Biochemist: The starting design is a 94-residue minibinder against a bacterial methylated-DNA--[protein]-cysteine S-methyltransferase.

Binder: MSEADRRRLGRELRRMARRLRRARSREERFEAYLSYGDALADIFEDLTDAEIDEAIDTLRREFRKVIREAPTEEERRELAREARDQILALRESR

Target: MNTFEIIYETVRGIPKGKVATYGQIALLSGNPRLARVVGYALHVNPEPGKIPCHRVVNRFGRVSEAFAFGGKNAQTDLLRNEGVEVSDDGTVDLKRFLWDGK

How does the binder sit?

Structural biologist: All structures and binding effects here are computed, not measured. The binder's helix 2 lies across the target's Phe4, Tyr8, Val37, Tyr40 and Val44, while helix 4 meets target Tyr40, His43 and the Ser64 to Ala66 loop. Both helices join helix 3 around target Arg36.

Biochemist: Call the best design so far the template. How does R94P rank against it?

Structural biologist: Level, in predicted binding. The binder's terminal Arg94 sits near target Arg36 and Arg59, which share its charge. Proline removes that repulsion and still touches Arg36, but loses a backbone hydrogen bond to Arg59, so the effects may cancel.

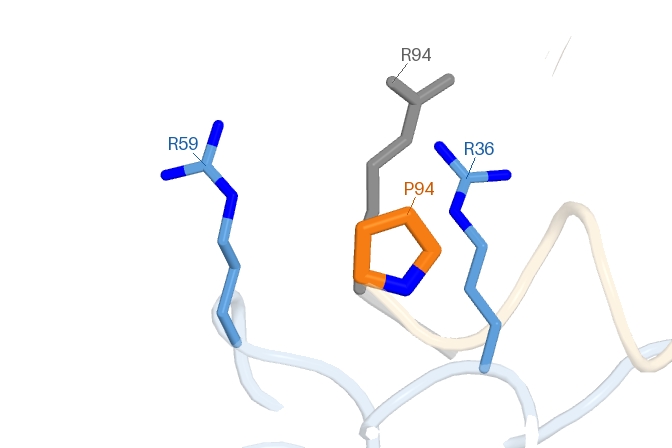
R94P beside target Arg36 and Arg59, with the old side chain gray, the new one orange and target residues blue. Only one of the repeated predictions is pictured each time, with dashes for its possible hydrogen bonds; only those that persist from model to model count as bonds in the text.

Biochemist: Does A41E impair binding?

Structural biologist: Yes, severely, by prediction. Ala41 in helix 2 rests against target Val37, and with glutamate the binder has no reliable placement. A long, charged side chain probably cannot fit this close, nonpolar contact.

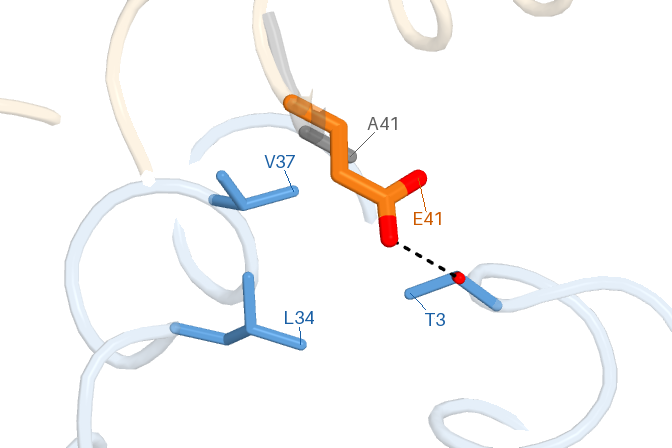
A41E with target Thr3, Leu34 and Val37.

Biochemist: Is binding preserved in the E45D mutant?

Structural biologist: It is predicted to be essentially preserved. Glu45 in helix 2 only grazes a target loop. The shorter aspartate hydrogen-bonds to Asn31 there and makes a salt bridge and backbone hydrogen bond with Arg33. These bring no clear benefit, perhaps because water competes for them, and the template keeps Glu45.

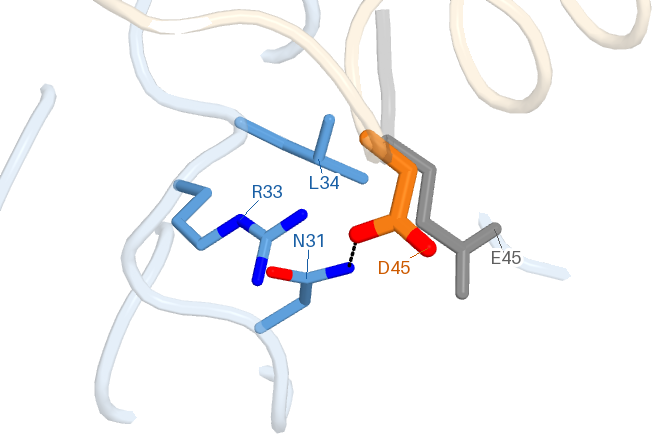
E45D near target Asn31, Arg33 and Leu34.

Biochemist: How does R26F alter recognition of the target?

Structural biologist: Modelled recognition worsens greatly. Arg26 in helix 2 merely brushes target Pro46, yet phenylalanine leaves the binding arrangement uncertain. So faint a contact doesn't explain the drop.

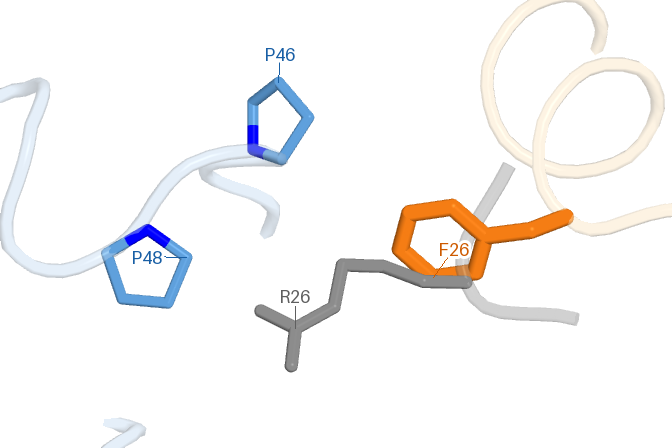
R26F with target Pro46 and Pro48.

Biochemist: If the template acquires L90I, which way would binding move?

Structural biologist: Probably nowhere; the prediction stays flat. Like leucine, isoleucine at this helix 4 position lies against target Arg36 and makes a backbone hydrogen bond to it. Similar size and nonpolar character seem to make it an even swap, so Leu90 stays.

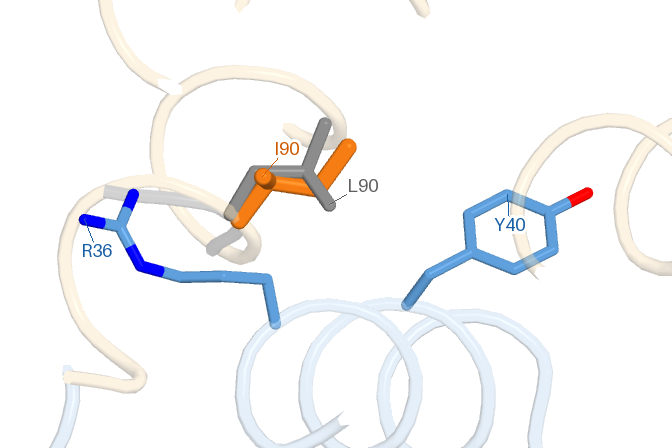
L90I beside target Arg36 and Tyr40.

Biochemist: Where does A41P rank?

Structural biologist: Far below the template in predicted binding. Where alanine fits against target Val37, proline gives no dependable complex. It lacks the backbone amide hydrogen a helix needs, so it may distort helix 2 as well as crowd the contact.

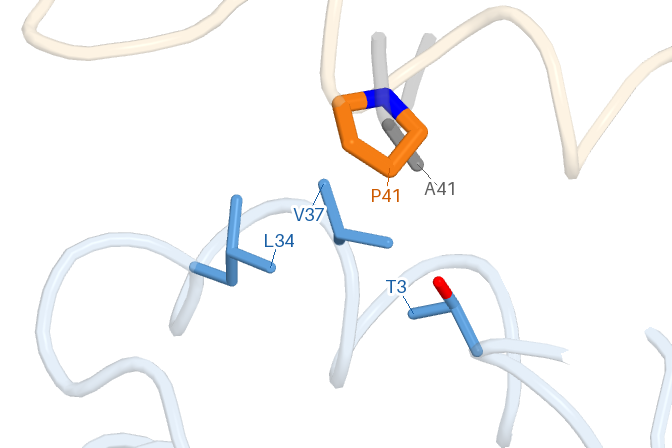
A41P with target Thr3, Leu34 and Val37.

Biochemist: Does D85Y impair binding?

Structural biologist: No, computed binding is left intact. Asp85 in helix 4 touches target His43, and tyrosine also reaches Tyr40 and Ala66. Meanwhile, binder Tyr33 loses its backbone hydrogen bond to target Tyr40, and binder Leu40 loses touch with that residue. Gains and losses may balance, and the template stands.

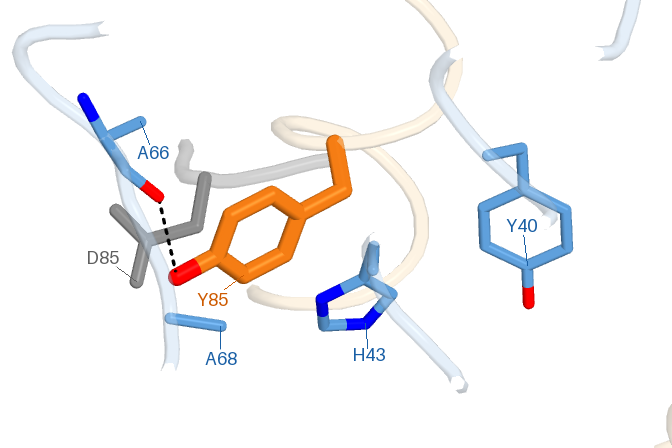
D85Y among target Tyr40, His43, Ala66 and Ala68.

Biochemist: Is binding preserved with G37Y?

Structural biologist: No, it is predicted to fall sharply. Gly37 in helix 2 lies just within reach of target Phe4 and Tyr40, and the mutant cannot be placed with confidence. Glycine probably lets the helix approach closely, leaving no room for a ring.

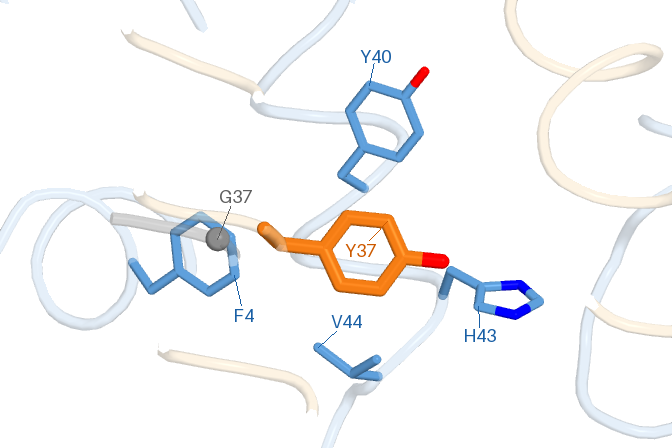
G37Y with target Phe4, Tyr40, His43 and Val44.

Biochemist: What does L34K do to recognition?

Structural biologist: Predicted recognition improves, and this mutant becomes the template. The binder's Leu34, in helix 2, touches target Phe4. Lysine keeps that contact, reaches Asn2 and forms a salt bridge with Glu5, while binder Asp38 gains hydrogen bonds to target Thr3. Although some contacts with target Tyr40 go, a hydrocarbon stem with a charged tip seems to suit this partly polar patch.

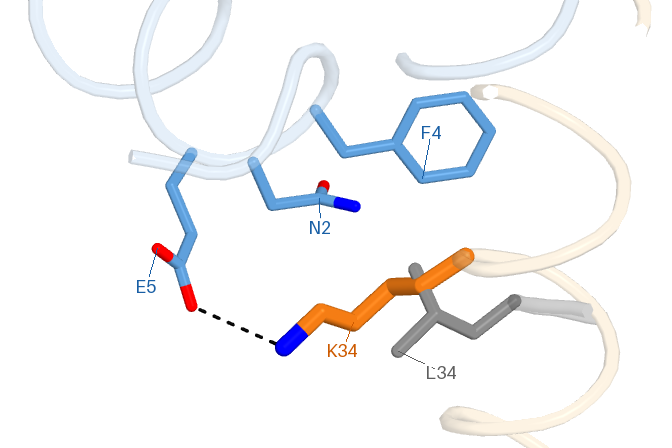
L34K beside target Asn2, Phe4 and Glu5.

Biochemist: If this template takes on D85L, where does binding go?

Structural biologist: Steeply downward, by prediction. Leucine keeps the contact with target His43 and adds Ala66, but over in helix 2, Lys34 loses its salt bridge and Asp38 its bond to the backbone of target Thr3. The binder may be shifting, though the local contacts don't explain so large a loss.

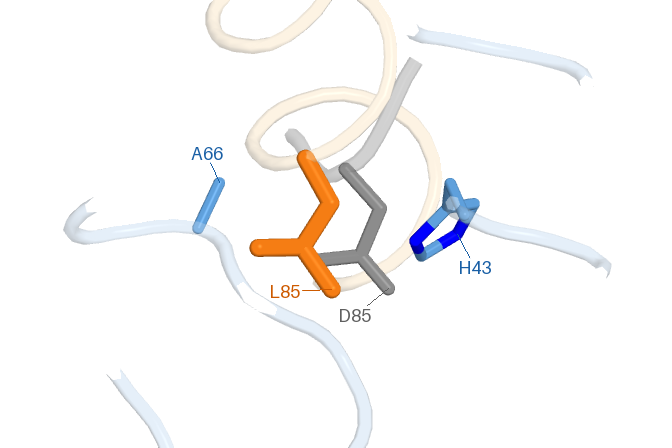
D85L with target His43 and Ala66.

Biochemist: How does L90H compare with the template?

Structural biologist: It ranks far below in predicted binding. Leucine lies against target Arg36, whereas histidine yields no trustworthy arrangement. A flat, polar ring is probably a poor substitute for an aliphatic side chain here.

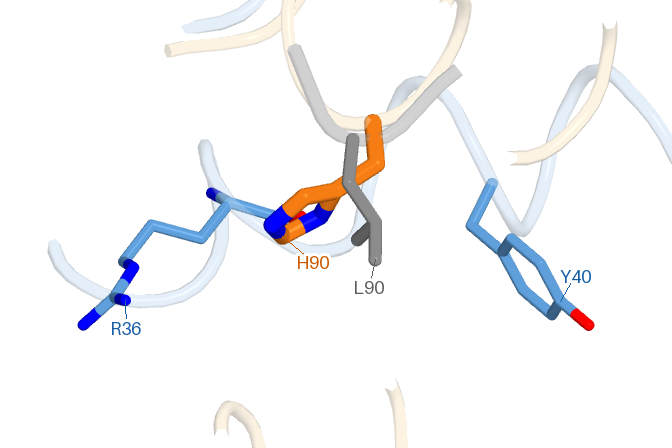
L90H near target Arg36 and Tyr40.

Biochemist: Does L90W weaken binding?

Structural biologist: Yes, modelled binding is badly impaired. Tryptophan touches target Val37 and Tyr40 as well as Arg36, but the backbone hydrogen bond to Arg36 disappears, and binder Lys34 lets go of target Asn2 and Glu5. The bulky ring may push the partners out of register.

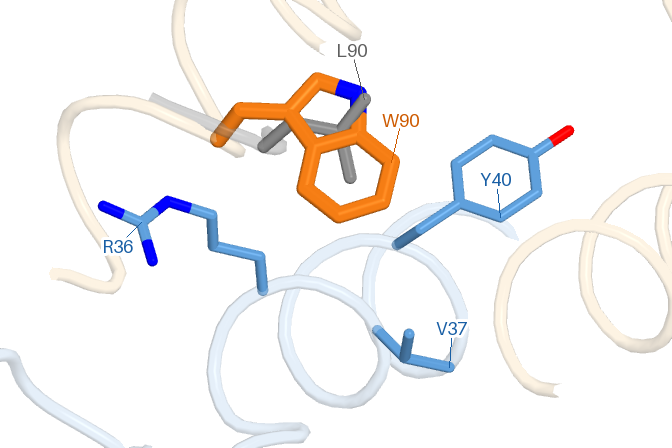
L90W with target Arg36, Val37 and Tyr40.

Biochemist: Does the Y36F mutant preserve binding?

Structural biologist: It preserves and improves predicted binding, so Y36F joins L34K in the template. Either ring in helix 2 contacts target Tyr40. With the hydroxyl gone, binder Tyr33 regains its backbone hydrogen bond to Tyr40 and binder Leu40 touches it again, though Lys34 loses packing against target Asn2 and Glu5. Phenylalanine may settle better because it has no polar group to bury.

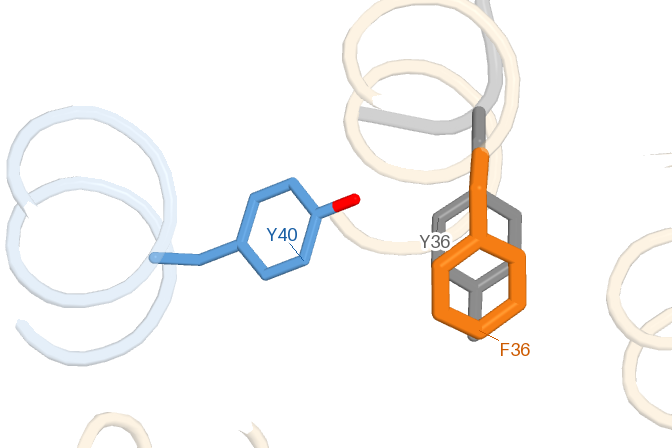
Y36F beside target Tyr40.

Biochemist: How does A41D affect recognition?

Structural biologist: Computed recognition becomes much worse. Alanine's fit against target Val37 gives way to an uncertain complex. With glutamate, proline and now aspartate faring alike, the site appears to need something small, uncharged and comfortable in a helix.

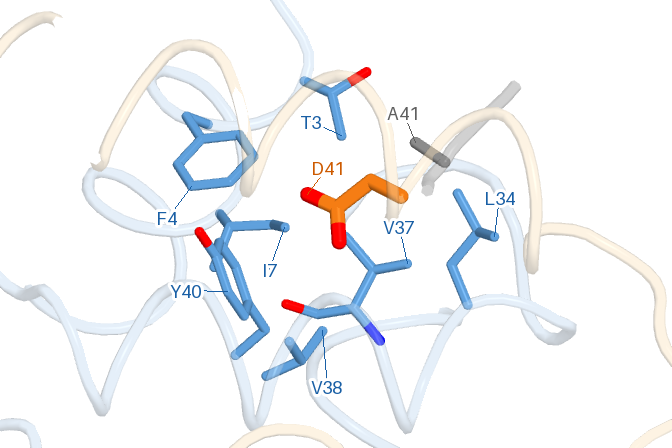
A41D laid onto the earlier design's pose, with target residues including Leu34, Val37 and Tyr40.

Biochemist: Suppose the template acquires I52Q. Which way does binding move?

Structural biologist: Upward, by prediction, and the mutation is carried forward. Ile52 in helix 3 simply leans on target Arg36. Glutamine keeps that contact and hydrogen-bonds to both Arg36 and the backbone of target Arg33. Binder Asp49 gains a salt bridge to Arg36, and Ile56 closes against it. The amide probably helps by satisfying polar groups that isoleucine cannot.

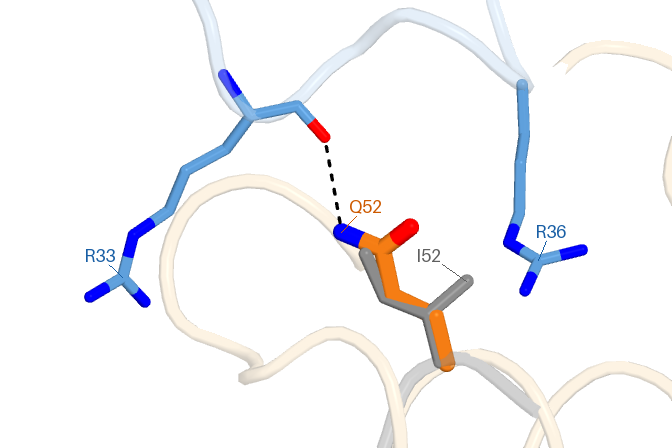
I52Q with target Arg33 and Arg36.

Biochemist: How should D53W be ranked?

Structural biologist: Level with the template in predicted binding, so it isn't kept. Asp53 in helix 3 forms a salt bridge with target Arg36, whereas tryptophan lies against that arginine. This packing may compensate, or binder Asp49 may supply enough negative charge.

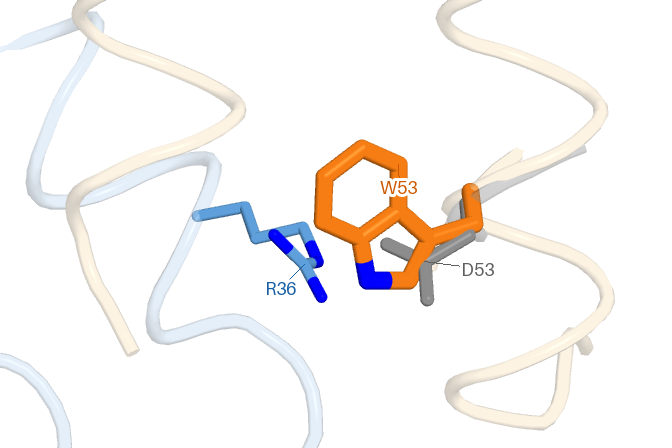
D53W beside target Arg36.

Biochemist: Is binding impaired by K34N?

Structural biologist: No, it is expected to stay intact. In this template Lys34 touches target Asn2 and Phe4. Asparagine hydrogen-bonds to the first and still meets the second. Lysine stays, but the tie suggests that its positive charge is not essential.

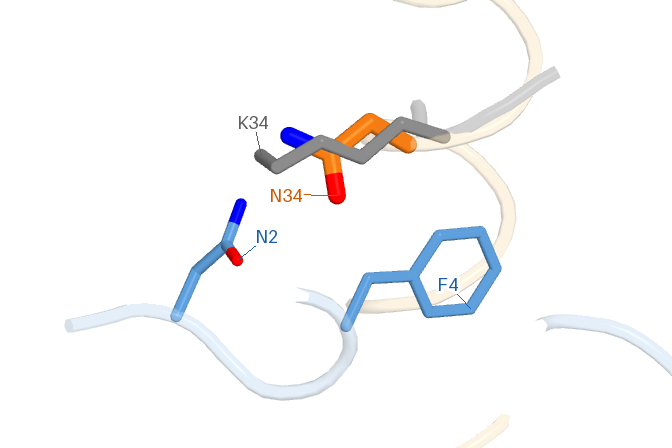
K34N with target Asn2 and Phe4.

Biochemist: Does binding hold with E92L?

Structural biologist: Yes, predicted binding is essentially preserved, and the template is unchanged. Glu92 in helix 4 hydrogen-bonds to target Ser64 and the backbone of Glu65 and Ala66, while leucine only skims that loop. Those bonds may be worth little more than bonds to water.

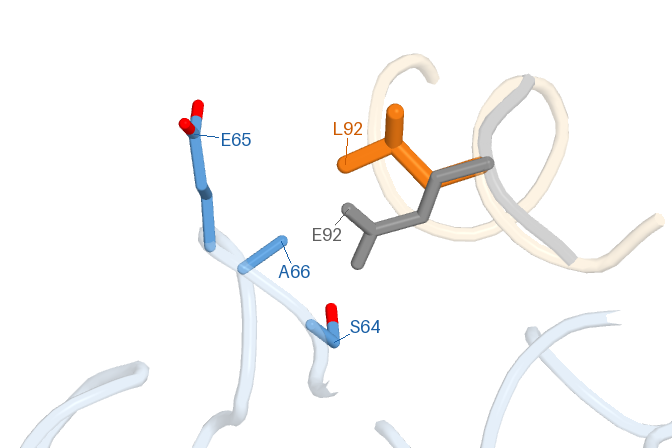
E92L near target Ser64, Glu65 and Ala66.

Biochemist: How does R26V change recognition?

Structural biologist: Modelled recognition is unchanged, and Arg26 stays. Arginine hardly reaches target Pro46, and valine makes no lasting contact. The drop with R26F therefore probably reflects something about phenylalanine rather than the loss of arginine.

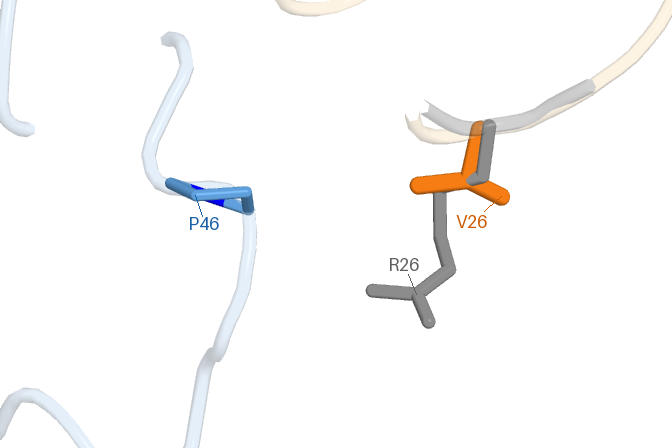
R26V with target Pro46.

Biochemist: Which design comes out best overall?

Structural biologist: L34K+Y36F+I52Q, with a confidently modelled interface and far better predicted binding than the starting design.

Its sequence is: MSEADRRRLGRELRRMARRLRRARSREERFEAYKSFGDALADIFEDLTDAEQDEAIDTLRREFRKVIREAPTEEERRELAREARDQILALRESR

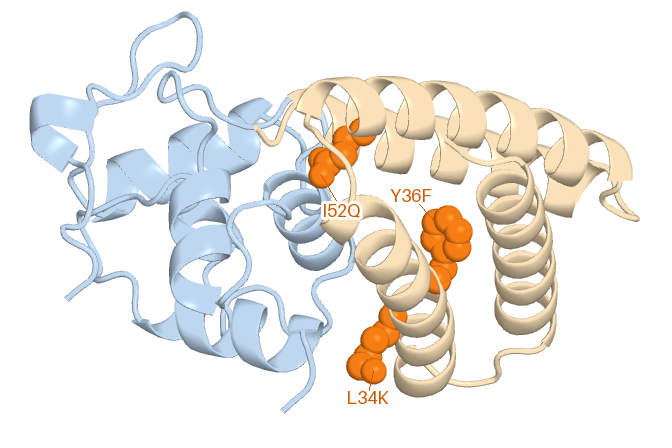
The final complex, with the target pale blue, the binder pale orange and the side chains of L34K+Y36F+I52Q as orange spheres.

Biochemist: So what does this target want from a binder?

Structural biologist: The predictions favor surrounding target Arg36 with mixed chemistry: a hydrogen-bonding amide at binder position 52, nearby negative charge from Asp49 or Asp53, and nonpolar contact from Phe44, Ile56 and leucine or isoleucine at 90. Around target Tyr40, they favor phenylalanine over tyrosine at binder position 36, supported by Tyr33, Leu40 and Gln86. Binder position 34 does best with a polar side chain, lysine or asparagine, that meets target Asn2 while still touching Phe4.

They also favor keeping the binder's Gly37 and Ala41 small. The changes to avoid are tyrosine at 37, acids or proline at 41, histidine or tryptophan at 90 and, for less clear reasons, leucine at 85 and phenylalanine at 26. Polar contacts from positions 45, 92 and 94 to the target's loops seem to matter little, so more contacts alone don't mean better predicted binding.